# Reshaping a minibinder against 3-dehydroquinate dehydratase

The target is a bacterial 3-dehydroquinate dehydratase, an enzyme of the kind that removes water from 3-dehydroquinate.

Target sequence: MVRLDIMKILVLEGPNLNMVGIRETETYGGISSSDQKSSIDAWAKSKDISLTFKNISEEGSIVDCINDSAVLFEALIINPGALSHSSFSIRDALKGLAIPVVEVHLSAVHSRDESWRKQLVTADAGQPVISGFGFEGYKMAIRFLTDS

The site combines a strand with neighbouring loops and helices. A 77-residue minibinder meets it using its own strands and first helix.

Starting binder: MEYTAKLDKEDGYYYVEAPIPDGDPDRRVRIHLSTKDREDLIRLLEALLEYLDEDGDDDEAAKEAVRELIDELRRRQ

A model of the two together, with the target as the first chain:
């Protein structure tokens, strides 16, 4: 077995997150999800971190991907999209996972609702949650996972 | 009041609410960092400091506020 100094991280996105920048308003007119992820990937490579991005719309396939992730990856960053509010199956898969997990949401939560974490079924699995940074939230998650 | 770390007594979760350092004082974008573990909250705040540093917005007041939050959390053993 060859030991690797490069940390392997899976970034798993739920439904419609590959459409960001196409459907949502952009100040720069067309900075796509793909462009943002390419920038984050280059940044991670400069830090000896290997990122794999997956976008999966079907809940059961997300669960399978989570359950298989510990075989290939040393950490998971998950953005479950709208499924974060409803999927007990994703929550349970995250709760059983043996590698570190960070949950990321691109948009800010309403500041008036102090119990916003309770509205995220997936967050009940106990992982840290980062929200409101847009795609930079993935970089924050990586910093959290790699700084010890 | 811009940067706060709170323990939610009902859930036992720590969280932070802070403005995004985009340079517009009238735009209110909230960052929420939450975890049940105080050490993880400190690590999340350290990640926030690196974000503020690396992305070059030069908001020294925000960085100092976050450092003070980290120091406060470390003192509350």

The binder's third strand pairs with the target's V129–S131 strand, while its helix lies against target F133 and F144. Below, residues numbered above 100 are the target's and the rest are the binder's. All structures and shifts in binding come from computation, not experiment. Each mutant is built from, and compared with, the best design so far.

## 1. H32M

H32, on the third strand, touches target V109 and W116 and shares a backbone hydrogen bond with S131. Does the H32M mutant retain less affinity than the starting design?

Prediction: No, it retains about the same. Methionine keeps the backbone bond and W116, and trades V109 for H110, apparently an even exchange. The change is not kept.

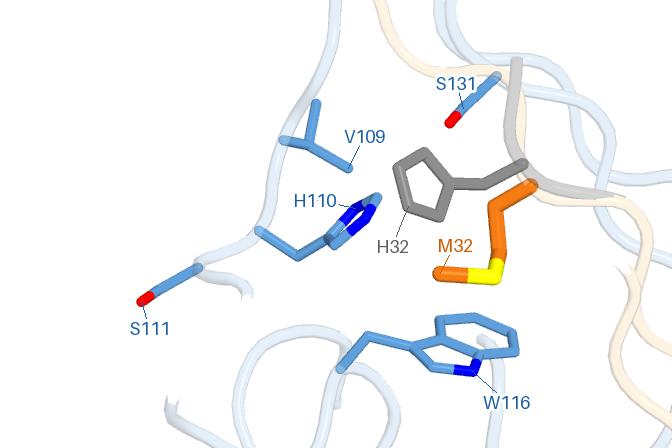
H32M with target V109, H110, W116 and S131, the old side chain in gray, the new one in orange and target residues in blue. Only one of the repeated predictions is pictured each time, with dashes for its possible hydrogen bonds; the text counts only contacts that most of the models share.

## 2. D8F

D8, on the first strand, only grazes target E114. Would D8F leave the binder binding any differently?

Prediction: Yes, more strongly. F8 makes no lasting contact, but I31 gains target G132 and A47 gains M140 and R143, while L44 loses P128. Removing an acid near E114 may ease repulsion, or the binder may settle differently. D8F is carried forward.

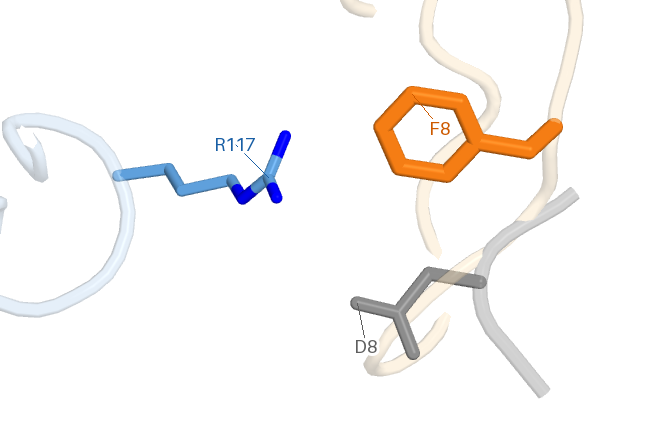
D8F with target R117, the old binder superimposed on the new pose.

## 3. S34A

S34, on the third strand, is hydrogen bonded to target V129 through the backbone. Is binding impaired by S34A?

Prediction: No, it's preserved. Alanine keeps that bond, which needs no side chain, and touches W116. Y13 also gains W116 and H32 gains H110, while Y15 loses R117. The shifts seem to balance, and the change is set aside.

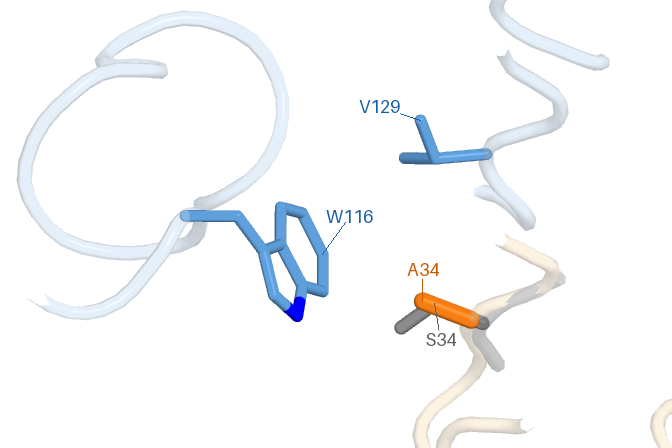
S34A with target W116 and V129.

## 4. E17R

E17, on the second strand, has no consistent partner on the target. Does the E17R mutant retain less affinity than the best design so far?

Prediction: Yes, it retains less. R17 forms a salt bridge with target D113, so the contacts do not explain the loss. Nearby R112 and R117 may make another positive charge unwelcome. E17 stays.

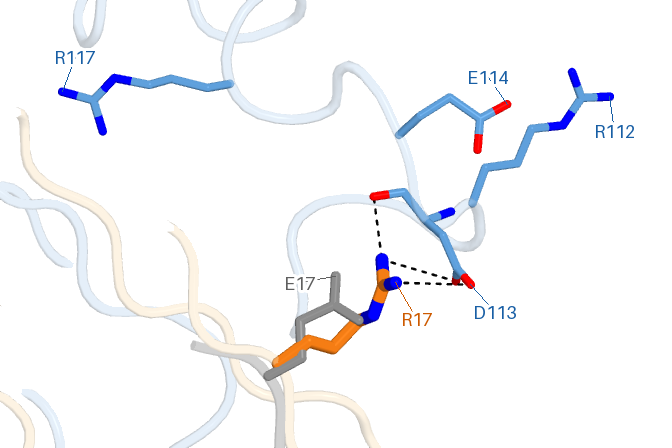
E17R with target R112, D113, E114 and R117.

## 5. H32Y/E54D

H32 makes its backbone bond to target S131, and E54, on the helix, forms a salt bridge with R143. Would H32Y/E54D alter binding?

Prediction: Yes, the binder holds more weakly. Both interactions survive, and Y32 adds H110. A bulkier ring may fit awkwardly, or the shorter acid may reach R143 less comfortably, but the two effects cannot be separated. Neither change is kept.

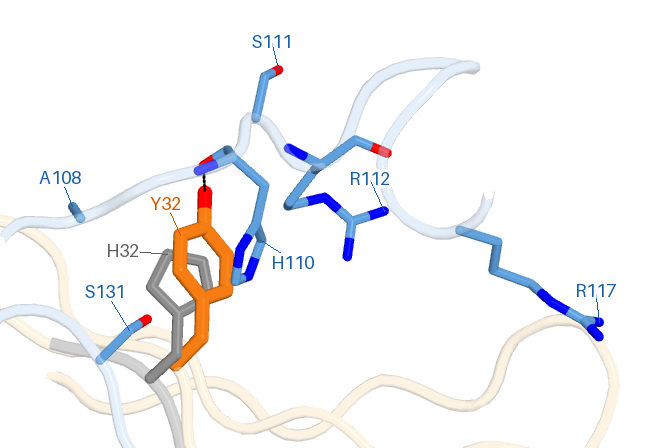
H32Y with target A108, H110, S111, R112, R117 and S131.

## 6. R27G/L48H

R27 sits in a loop without a regular target contact, while L48, on the helix, rests against target F133. Is binding impaired by R27G/L48H?

Prediction: Yes, severely. G27 stays out of contact, H48 touches F133 and M140, and A47 loses M140. Burying polar histidine in this greasy patch is plausibly costly, though glycine could also loosen the loop. Both changes are dropped.

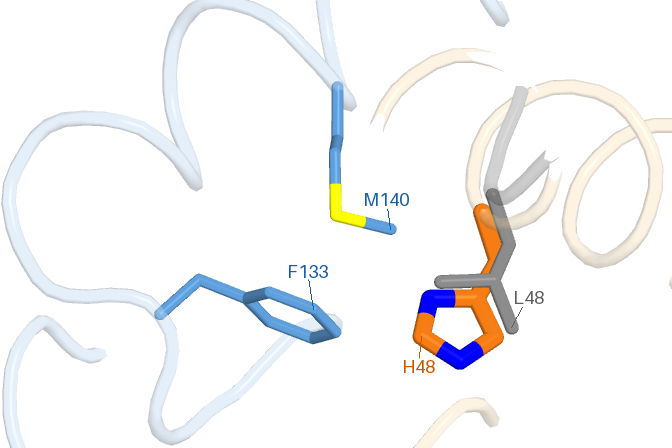
L48H with target F133 and M140.

## 7. R30D/H32M/S34A

On the third strand, R30 just brushes target A108, S131 and G132, while H32 and S34 make backbone bonds to S131 and V129. Does the R30D/H32M/S34A mutant retain less affinity than the best design so far?

Prediction: No, it holds more. The strand pairing persists, and D30 adds a backbone hydrogen bond to H110. M32 lies against H110, W116 and S131, and A34 against W116. Elsewhere, E10 and D11 reach R117, D11 through a salt bridge.

H32M and S34A each made little difference alone, which suggests either R30D or cooperation among the changes, but R30D is not tested separately. All three are carried forward.

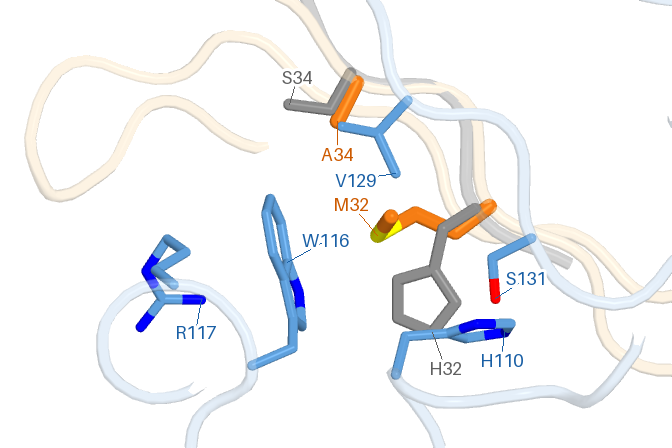
H32M and S34A with target H110, W116, R117, V129 and S131.

## 8. R38I

R38 is on the helix and makes no sustained contact with the target. Would R38I leave the binder binding any differently?

Prediction: No, essentially no differently. Isoleucine does not engage the target either, although T35 loses P128. The position probably lies too far from the interface to matter much, and R38 stays.

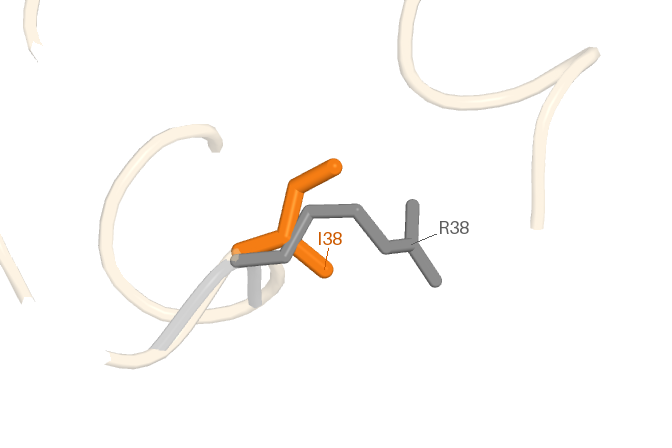
R38I, with no target residue near enough to show.

## 9. M32L

M32 touches target H110, W116 and S131 and keeps the backbone bond to S131. Is binding impaired by M32L?

Prediction: No, it's preserved. Leucine makes the same contacts, so the two nonpolar side chains seem interchangeable here. D30 loses its bond to H110, suggesting that this bond is dispensable. M32 stays.

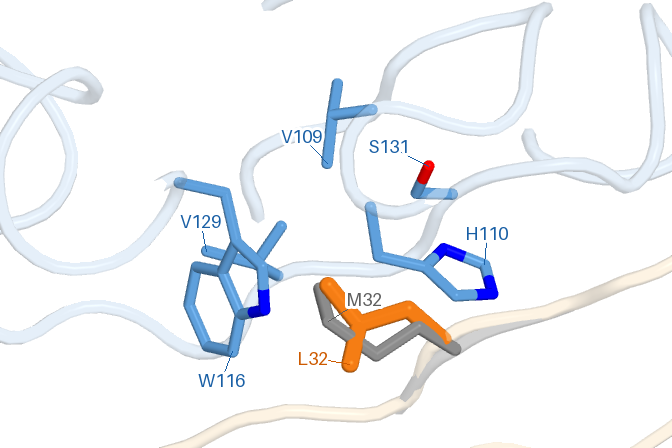
M32L with target V109, H110, W116, V129 and S131.

## 10. E10R/I31V/A47L

E10 forms a salt bridge with target R117. I31, on the third strand, touches G132 and F133 and makes a backbone bond to H110, while A47, on the helix, meets M140 and R143. Does the E10R/I31V/A47L mutant retain less affinity than the best design so far?

Prediction: No, it retains about the same. R10 touches R117 without the bridge, V31 keeps isoleucine's contacts, and L47 adds F144. Y13 moves from W116 and R117 to G126, which K36 also reaches, and Y15 loses a hydrogen bond to R117. Gains and losses may cancel. None of the changes is kept.

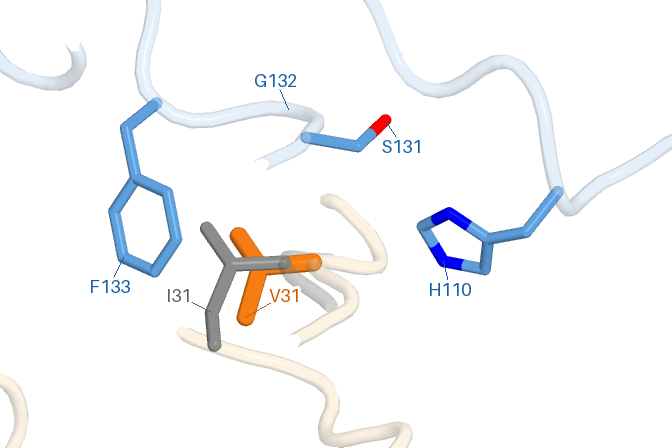
I31V with target H110, S131, G132 and F133.

## 11. Y13W/A47L

Y13, on the second strand, lies against target W116 and R117, and A47 against M140 and R143. Would Y13W/A47L alter binding?

Prediction: Yes, the binder holds more strongly. W13 keeps both partners and adds G126, while L47 again extends to F144. K36 gains G126, although E10 and Y15 lose R117. The larger side chains probably bury more surface in two separate patches, but neither can be credited alone. Both are carried forward.

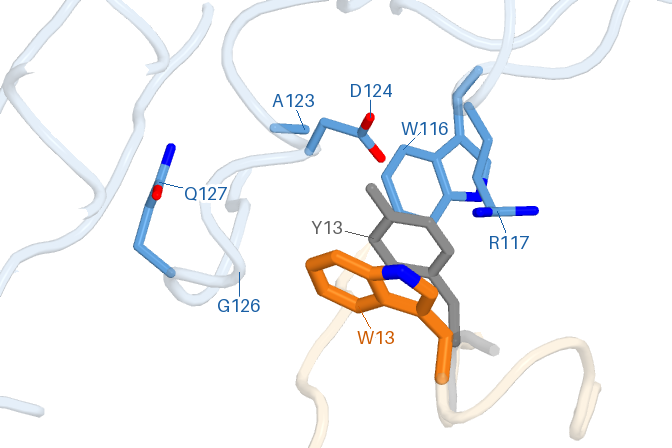
Y13W with target W116, R117, A123, D124, G126 and Q127.

## 12. E17R/A34K/L47F

E17 now touches target H110. A34 touches W116 and pairs with V129, and L47 spans M140, R143 and F144. Is binding impaired by E17R/A34K/L47F?

Prediction: Yes, it's impaired. R17 only skims W116, K34 keeps its backbone bond but leaves W116 for V129, and F47 trades M140 for D147. W13 also loses W116, and D11 its salt bridge to R117.

The added positive charges may disturb the region around R117. E17R was unfavorable alone, so A34K and L47F cannot be judged individually. All three are dropped.

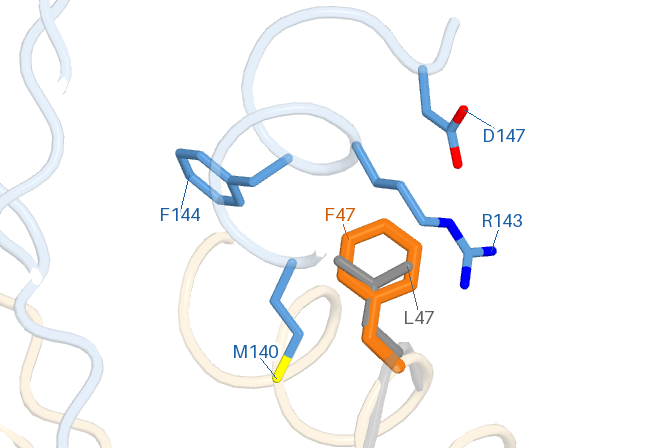
L47F with target M140, R143, F144 and D147.

## 13. E10R/R43H

E10 now has no stable target partner. R43, on the helix, rests on target F144 and hydrogen bonds to its backbone. Does the E10R/R43H mutant retain less affinity than the best design so far?

Prediction: No, it retains about the same. R10 makes glancing contact with R117, against which D11 no longer packs. H43 still touches F144 without the hydrogen bond, so that bond seems to contribute little. Neither change is kept.

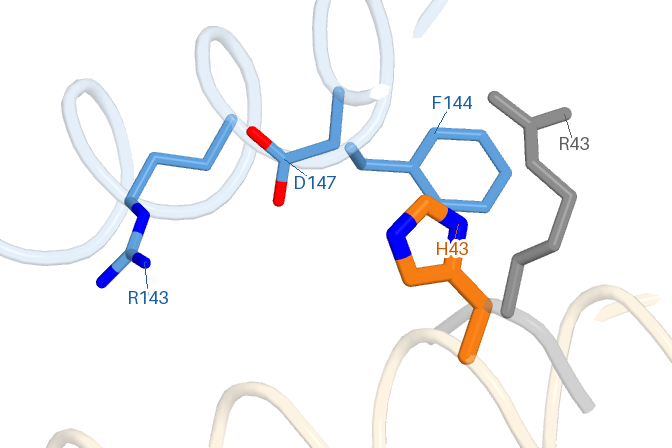
R43H with target R143, F144 and D147.

## 14. I20V/A34G/D40E

I20, on the second strand, touches target F133. A34 touches W116, and D40, on the helix, touches F144. Would I20V/A34G/D40E leave the binder binding any differently?

Prediction: No, essentially no differently. V20 loses F133, G34 keeps only its backbone bond to V129, and E40 retains F144. W13 gains A123 and V129, perhaps offsetting what the smaller residues give up. The changes are set aside.

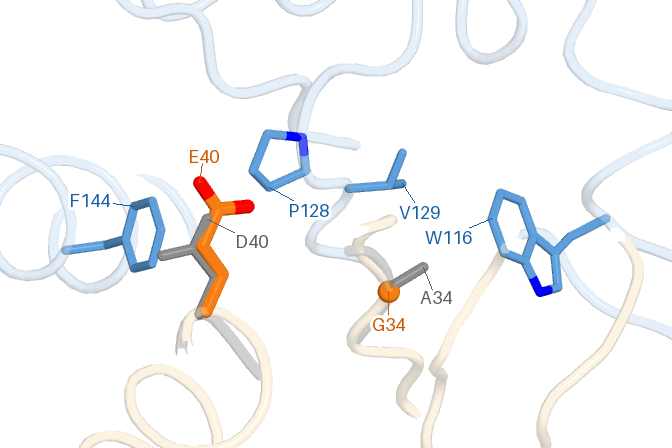
A34G and D40E with target W116, P128, V129 and F144.

## 15. A34S

A34 sits against target W116 while its backbone pairs with V129. Is binding impaired by A34S, a return to the starting residue?

Prediction: Yes, it's impaired. Serine keeps both contacts, but W13 shifts from W116 to A123, K36 loses G126, and Y15 replaces D11 in packing against R117.

Serine and alanine were about equal in mutant 3, so the preference seems to depend on the neighbours. With W13 and M32 present, a hydroxyl may be harder to accommodate. A34 stays.

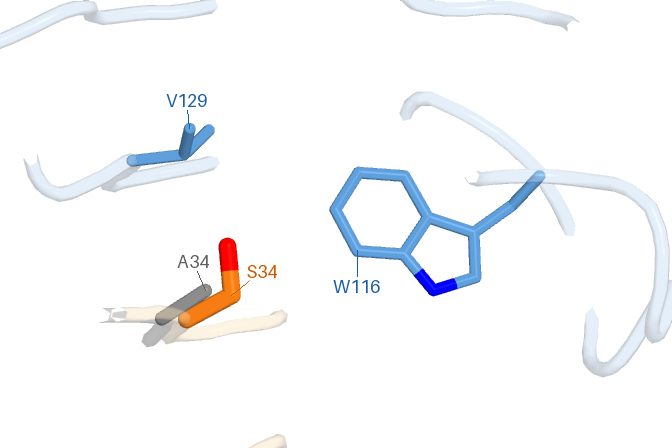
A34S with target W116 and V129.

## 16. D24V/P25T

D24 and P25 lie in a loop, and neither keeps contact with the target. Does the D24V/P25T mutant retain less affinity than the best design so far?

Prediction: No, it retains about the same. V24 and T25 also stay clear of the target, which probably explains the tolerance. Neither change is kept.

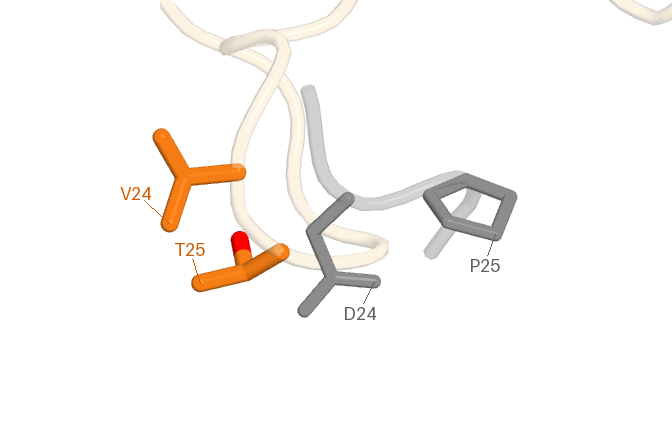
D24V and P25T, the old binder superimposed on the new pose, with no target residue near enough to show.

## 17. Y15I

Y15, on the second strand, leans against target W116. Would Y15I alter binding?

Prediction: No, essentially not. Isoleucine keeps W116, while W13 gains Q127 and M32 gains V109. Nonpolar contact seems to suffice here without an aromatic ring. Y15 stays.

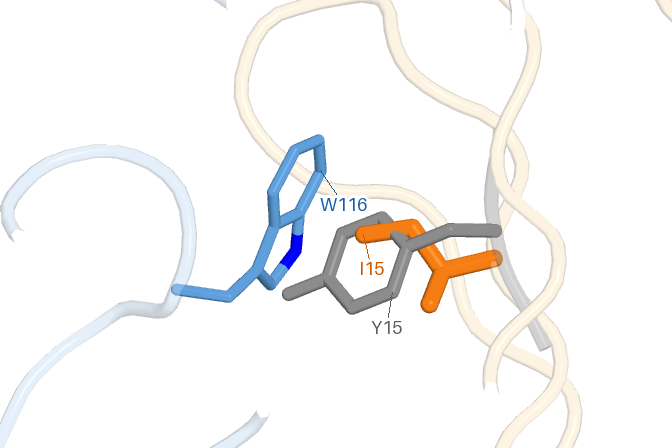
Y15I with target W116.

## What does this target want from a binder?

The best design overall is mutant 11, carrying D8F/Y13W/R30D/H32M/S34A/A47L. It is predicted to bind far more strongly than the starting design, and its interface is modelled with confidence.

Final binder: MEYTAKLFKEDGWYYVEAPIPDGDPDRRVDIMLATKDREDLIRLLELLLEYLDEDGDDDEAAKEAVRELIDELRRRQ

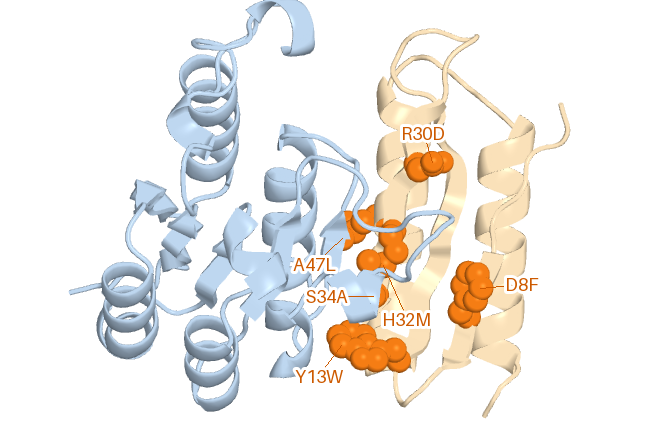
The final complex, with the target in pale blue, the binder in pale orange and side chains that differ from the start as orange spheres.

The predictions favor a paired strand with nonpolar packing on either side. The backbones of binder positions 32 and 34 bond to target S131 and V129. Around target W116, the favored set is tryptophan at 13, tyrosine or isoleucine at 15, methionine or leucine at 32, and alanine at 34, with acidic D11 meeting R117.

On the other side, nonpolar I31, L33, L44, L47 and L48, together with Y51, cover the target patch formed by I130, F133, M140 and F144, while E50 pairs with R143. Only some of these positions were varied. F8 is also favored, apparently indirectly, whereas positions 24, 25 and 38 seem tolerant.

The predictions argue against arginine at 17, despite the salt bridge it can form, and against serine at 34 once its neighbours have changed. R27G/L48H is the combination most clearly to avoid, followed by H32Y/E54D and E17R/A34K/L47F, though the blame within each remains uncertain.